# Mutating a minibinder against a bacterial mRNA interferase

The target is a bacterial mRNA interferase.

Target sequence: MDMVIKQFEVWLIELDPTKGSEVKKARPCLVISPNVINNHLATISVIPLTSTIKSYPTRVDCIFKERNGQLMVEQMRSLDKVRFIKKLGVMDKDYCKLVCDLLVETYRWRP

Starting binder sequence: SEAENLAWQVRFTLGVWARSGRKYYLRQLEKLAERLKKYAGDRETIEEIVRFMISSYRAGAFRNIARKFLRLLRIYKELLQ

Backbone model:
């Protein structure tokens, strides 16, 4: 396995092609899992990027490659490395910090 | 209701802001206050938000961002006027 996937990279990833999908569906996703996990496990945790803007508190407004979008923290997924198509770049660290803040708040212990 | 949904968003975003201190979340809270103006007649929901903000402040949340929090609290209190 020669592909190296690092935390906070944006990759084009083929999301689950369910029955009836005749067009290859791929979406930019932000890698959120740490490199120690990425180097040792077959699955990588990612957050999809969308151009469809909605006012959800679990989303981070961002700009990637000069296009406006949202990182959908509520749609975090763990995906096998075989689904990763190509590296699109690295997300600005300011947006990555916002995403991490939302992840912590989303999963913090609540009685 | 839409007001109750916005109240949930306020409480969630206050938590993120209190723990991170990032201006991005303060701006989201200001936007949520603007959206809540449409529902100012829903006093019970807005009163609950204000009570939540006050209790969180008294419990020590927002200590490191107290000036900005107190200005934000004033904005939300004005919705009850």
């Amino acid at each position: 396995m020669d592909m190296v996937i690092k935390q906070f990279e944006v990759w084009l990833i083929e999301l689950d092609p369910t029955k009836g999908s005749e067009v290859k569906k791929a979406r930019p996703c932000l890698v959120i899992s740490p490199n120690v996990i990425n180097n040792h496990l077959a699955t990588i945790s990612v957050i999809p990027l969308t151009s469809t803007i909605k006012s959800y508190p679990t989303r981070v407004d961002c700009i990637f490659k000069e296009r406006n979008g949202q990182l959908m923290v509520e749609q975090m997924r763990s995906l096998d490395k075989v689904r990763f198509i190509k590296k699109l770049g690295v997300m600005d660290k300011d947006y990555c910090k916002l995403v991490c803040d939302l992840l912590v708040e989303t999963y913090r212990w609540r009685p | 209701s839409e007001a109750e949904n916005l109240a949930w968003q306020v409480r969630f975003t206050l938590g993120v802001w209190a723990r991170s201190g990032r201006k991005y979340y303060l701006r989201q809270l200001e936007k949520l206050a603007e959206r809540l103006k449409k529902y100012a007649g829903d006093r019970e929901t807005i009163e609950e938000i204000v009570r939540f903000m006050i209790s969180s402040y008294r419990a020590g949340a927002f200590r490191n961002i107290a000036r900005k929090f107190l200005r934000l609290l004033r904005i939300y209190k004005e919705l009850l006027q």

All structures and outcomes here are computed predictions, and none has been tested in the laboratory.

## Design 1: F12W+S20H

With F12W+S20H, predicted affinity falls, so the starting sequence remains the current lead. Both positions lie in the binder's first helix. F12 nestles among the target's P57, T58, L102, E105 and T106, while S20 rests against the target's D101. The mutant cannot be placed reliably on the target. Both replacements are bulkier and may crowd the interface, but their effects cannot be separated.

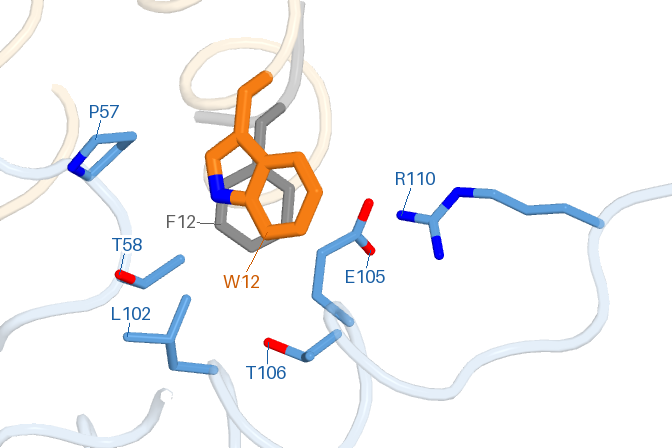
F12W near the target's P57, T58, L102, E105 and T106, with the old side chain in gray, the new one in orange and target residues in blue. Each close-up shows one of several predicted models, with close polar atoms joined by dashes; the description keeps to bonds found in a majority of the models.

## Design 2: R22E

R22E leaves predicted affinity about level and is not kept. From the loop after the binder's first helix, R22 lies against the target's K97, L98 and D101, forming a salt bridge with D101. Glutamate pairs with K97 instead and still touches L98, although it sits near the like charge of D101. With both charges on offer here, one salt bridge can apparently stand in for the other.

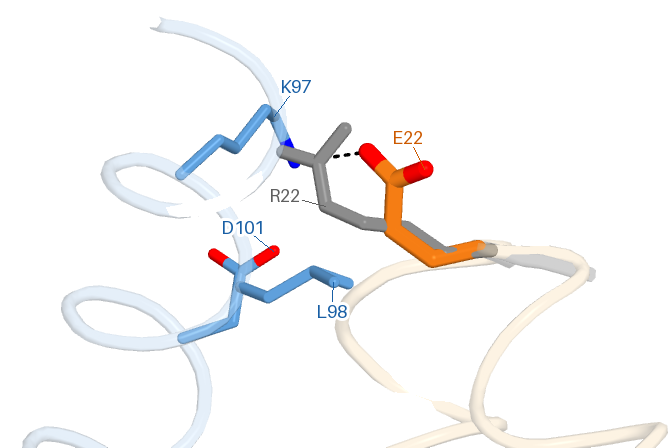
R22E beside the target's K97, L98 and D101.

## Design 3: Q9Y+G15L

Q9Y+G15L underperforms badly in silico and is dropped. In the binder's first helix, Q9 leans on the target's P57, and G15 only grazes the target's E105. The mutant has no trustworthy binding pose. A leucine may not fit where glycine had no side chain, or the tyrosine ring may be too large beside P57, but this pair cannot tell us which.

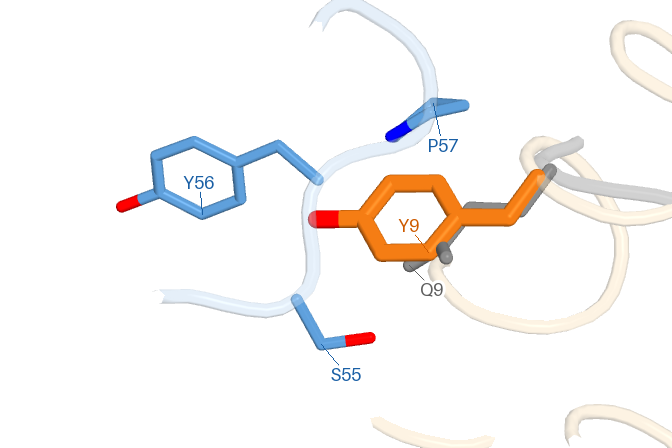
Q9Y with the target's S55, Y56 and P57.

## Design 4: Y24I

Y24I is expected to hurt severely, and the current lead stands. Y24, in the binder's second helix, hydrogen bonds to both the backbone and side chain of the target's D61, and lies against D61 and L98. With isoleucine, the model finds no convincing arrangement of the complex. The shorter, nonpolar side chain cannot make those hydrogen bonds, which suggests that they help anchor the binder.

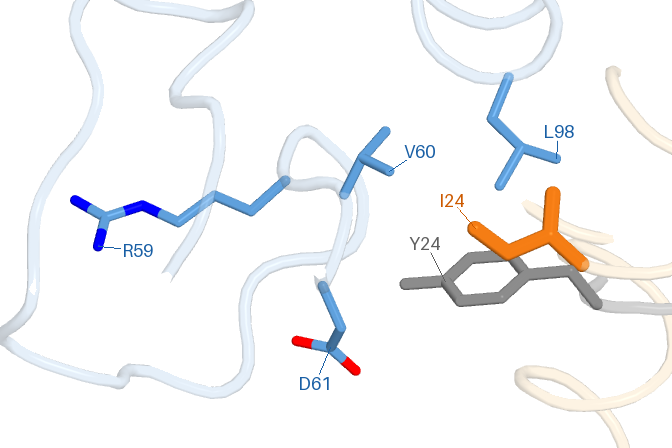
Y24I, overlaid on the earlier design's pose, with the target's R59, V60, D61 and L98.

## Design 5: Q28R

Predicted affinity rises sharply with Q28R, which becomes the current lead. Q28, one turn along the binder's second helix from Y24, only brushes the target's D61. Arginine hydrogen bonds to the target backbone at P57 and R59, where a loop runs into a strand. Its length and its several hydrogen-bond donors suit backbone carbonyls, and this new attachment probably explains the gain.

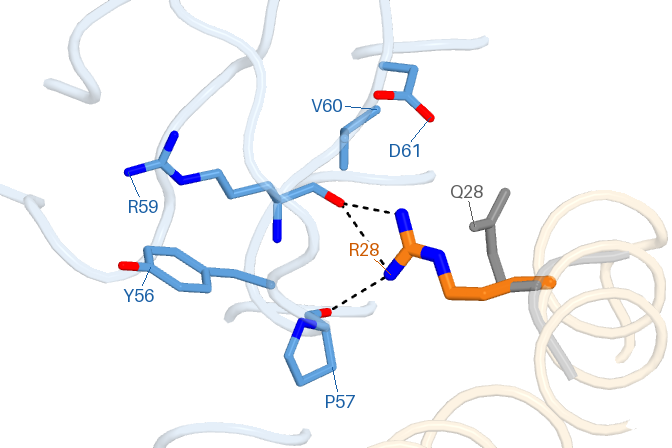
Q28R alongside the target's P57, R59 and D61.

## Design 6: Y25F+K68E

Y25F+K68E is superior by the score, and both mutations enter the current lead. In the binder's second helix, Y25 sits against the target's L98, D101 and L102 and hydrogen bonds to the L98 backbone. Phenylalanine gives up that bond but keeps the packing, while the binder's Y24 stops packing against the target's D61. Position 68, in the binder's fourth helix, makes no lasting target contact as either residue.

A less polar ring may suit the leucines, or the charge reversal may act indirectly. Neither mutation can be credited alone.

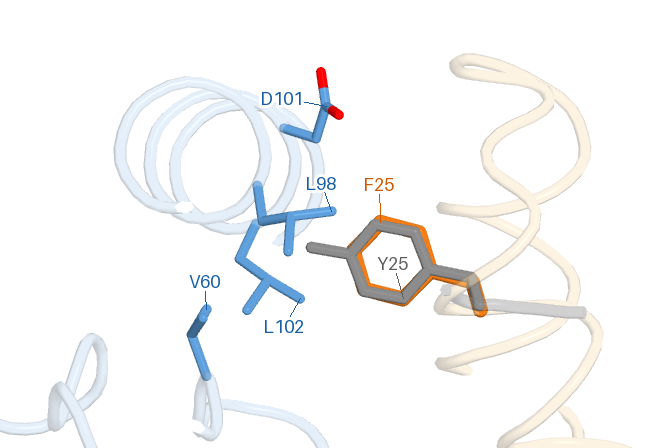
Y25F among the target's V60, L98, D101 and L102.

## Design 7: R22Y+K77E

R22Y+K77E is far inferior to the current lead by the score and is discarded. Tyrosine in the binder's loop still meets the target's K97 and L98, but loses arginine's packing and salt bridge with D101. The binder's F25 also loses touch with D101, and its R19 shifts from the target's R108 to V104. Position 77, in the fourth helix, stays off the interface. The lost contacts with D101 are a plausible cause, though a contribution from K77E cannot be excluded.

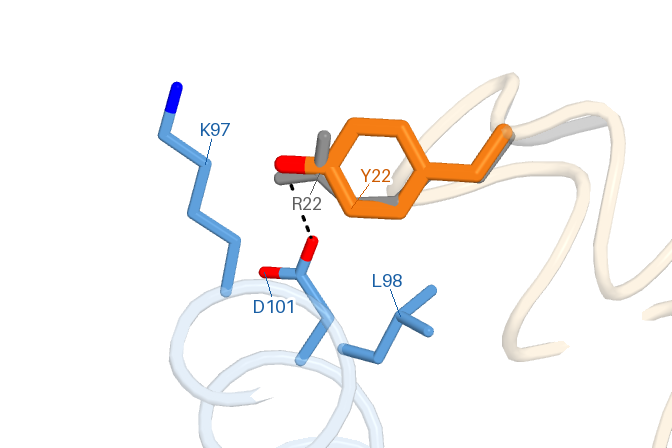
R22Y, from the double mutant, with the target's K97, L98 and D101.

## Design 8: R22Y

R22Y alone also sends predicted affinity steeply down, so arginine stays. This time no dependable pose emerges, and K77E is evidently not needed for a large loss. Glutamate was tolerated at this binder position, so the likely requirement is a flexible, charged side chain that can pair with the target's K97 or D101. A neutral ring forms neither salt bridge.

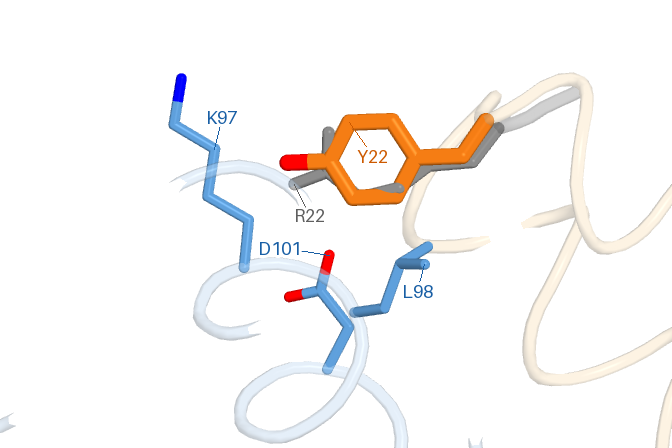
R22Y on its own, next to the target's K97, L98 and D101.

## Design 9: Y39H

Y39H outperforms the current lead in silico and takes its place. The position lies far along the binder's second helix, and neither tyrosine nor histidine holds a steady contact with the target. The contacts do not explain this gain.

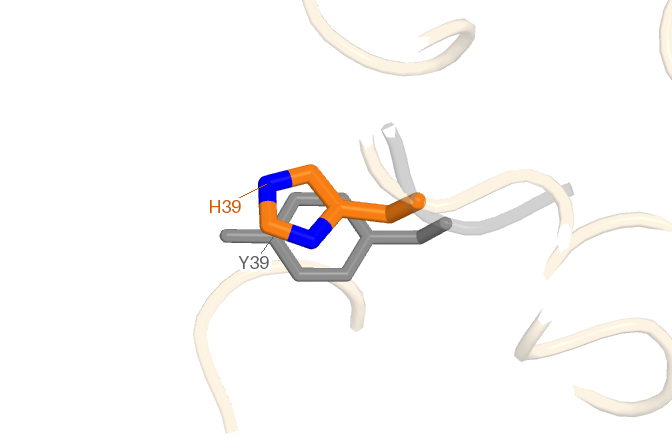
Y39H, with no target residue close enough to draw.

## Design 10: R35Y

A large drop in predicted affinity follows R35Y, which is set aside. R35 extends from the binder's second helix to hydrogen bond with the target's S55, whereas tyrosine finds no stable partner. The binder's Q9 also loses a hydrogen bond that it makes to the S55 backbone in the current lead. The long, flexible arginine thus seems to support a small polar network at this target loop.

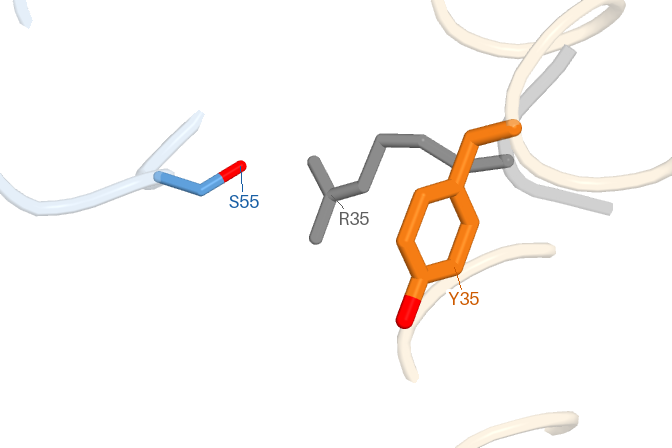
R35Y and the target's S55.

## Design 11: T45I

T45I is expected neither to help nor to hurt appreciably, and is not carried forward. It swaps a polar side chain for a hydrophobic one in the binder's third helix. Neither engages the target, consistent with the flat result.

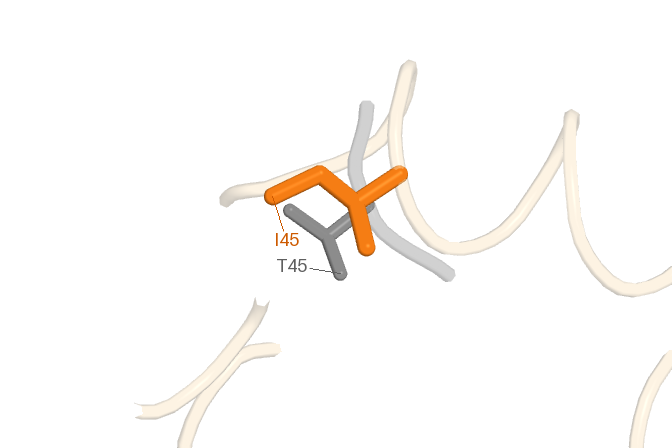
T45I, with no target residue within drawing range.

## Design 12: S56K

By the score, S56K roughly ties with the current lead, which is retained. This third-helix position on the binder makes no persistent target contact before or after gaining a positive charge. The binder's R19 trades packing on the target's R108 for V104, with no evident benefit.

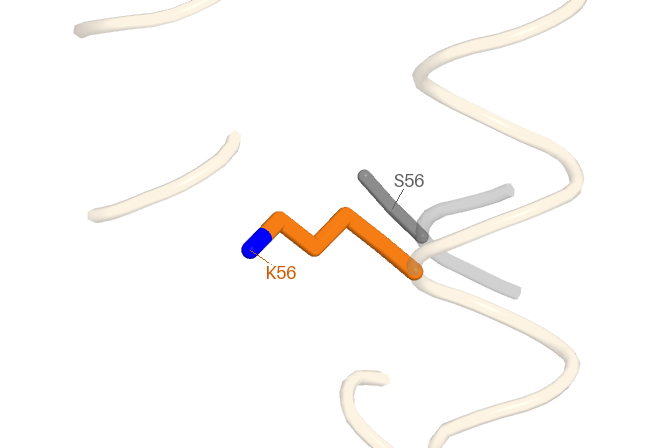
The binder's S56K, with no target residue near enough to show.

## Design 13: I65F

Predicted affinity hardly moves with I65F, so isoleucine is kept. The residue sits in the loop before the binder's fourth helix, and neither side chain settles against the target. The larger hydrophobic group appears to have nothing on the target to cover.

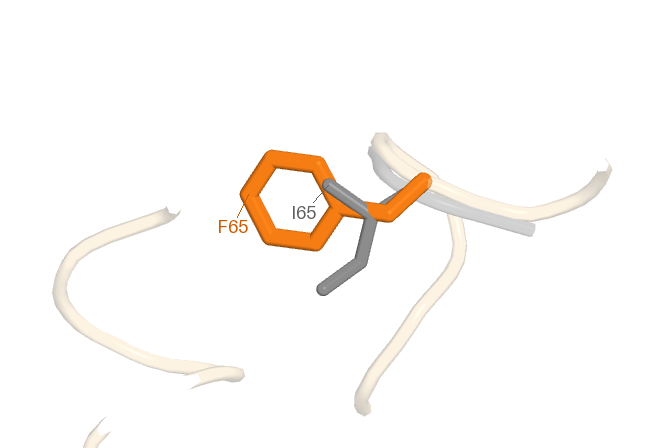
I65F, with no target residue close enough to appear.

## Design 14: R19G

R19G is expected to hurt greatly and is rejected. From the binder's first helix, R19 forms a salt bridge with the target's E105 and lies against the target's R108 despite their like charges. Glycine loses these contacts, and packing regained between the binder's F12 and the target's L102 does not compensate. The salt bridge probably outweighs the nearby repulsion, although glycine may also destabilize the helix.

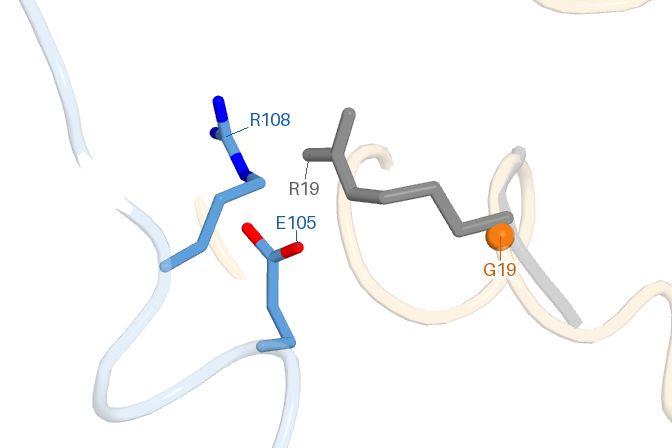
R19G near the target's E105 and R108.

## Design 15: A61K+N64G

A61K+N64G performs about as well as the current lead in silico, and neither mutation is adopted. Both lie in the loop between the binder's third and fourth helices, with no sustained target contact before or after. The binder's R19 again moves from the target's R108 to V104. That shift has accompanied both level results and a large loss, so it seems to say little about the outcome.

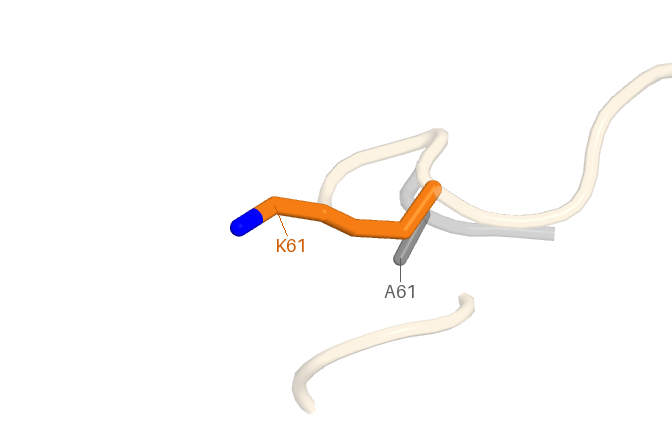
The binder's A61K, with no target residue nearby to draw.

## Design 16: F12D+V16I

Predicted affinity plunges with F12D+V16I, leaving the current lead in place. On the binder's first helix, F12 covers the target's P57, T58, E105 and T106, and V16 fits against the target's D101, L102 and E105. The mutant's position on the target is too uncertain to read new contacts. Aspartate removes a broad nonpolar ring and would put negative charge near E105, making it the likelier cause. The extra bulk of isoleucine may also matter, as neither mutation is tested alone.

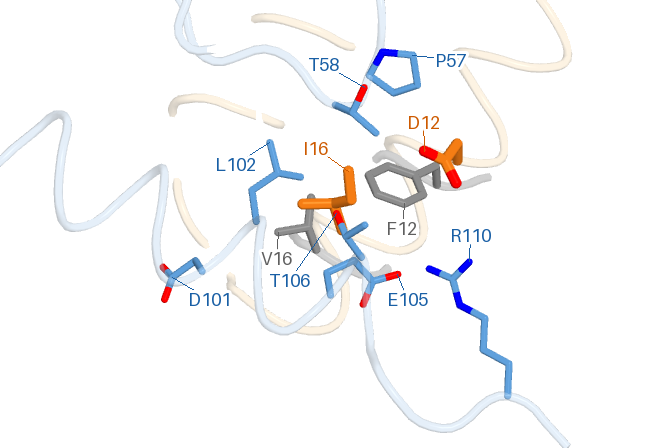
F12D+V16I with the target's P57, T58, D101, L102, E105 and T106.

## Design 17: Y24L

Y24L falls far below the current lead by the score and is not kept. The binder's Y24 hydrogen bonds to the backbone and side chain of the target's D61 and rests on L98. Leucine, like isoleucine earlier, yields no credible pose. Hydrophobic bulk alone therefore seems insufficient, and the position probably needs tyrosine's hydroxyl, the reach of its ring, or both.

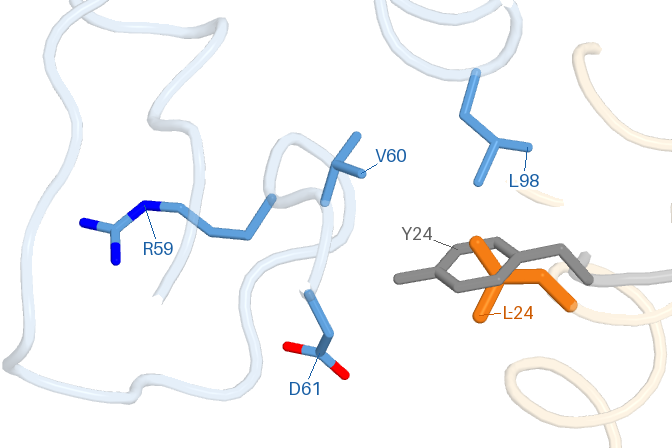
Y24L beside the target's R59, V60, D61 and L98.

## What this target wants from a binder

The best design overall is design 9, which carries Y25F+Q28R+Y39H+K68E. It is far superior to the starting binder by the score, and its interface is predicted with confidence.

Final binder sequence: SEAENLAWQVRFTLGVWARSGRKYFLRRLEKLAERLKKHAGDRETIEEIVRFMISSYRAGAFRNIAREFLRLLRIYKELLQ

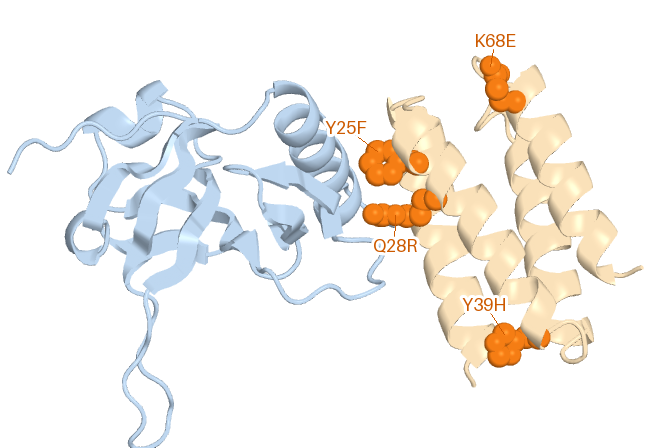
The final complex, with the target in pale blue, the binder in pale orange and the side chains that differ from the start as orange spheres.

The predictions favor a nonpolar core supplied by the binder's first two helices. The binder's W8 and F12 cover the target's P57, while its V16 and F25 meet the target helix around L102. Phenylalanine at position 12 and valine at 16 are the safest choices, and position 25 can do without a hydroxyl.

Around this core, the predictions favor side chains that can reach specific polar partners. The binder's Y24 bonds to the target's D61, its R28 to the backbone of P57 and R59, and its R35 and Q9 to S55. Of these, R28 gives the clearest predicted gain from a single mutation. The binder's R19 pairs with the target's E105, and position 22 appears to need a charge, either arginine for the target's D101 or glutamate for its K97.

The predictions argue against aliphatic replacements for the binder's Y24, tyrosine at 22 or 35, and glycine at 19. Added bulk along the first helix and an acid at position 12 also look unfavorable, though that evidence comes only from paired mutations. Changes away from the interface mostly do little, and H39 and E68 are retained without a contact to explain them. Above all, the predictions favor preserving the close packing while giving the target's exposed backbone and charged groups well-placed partners.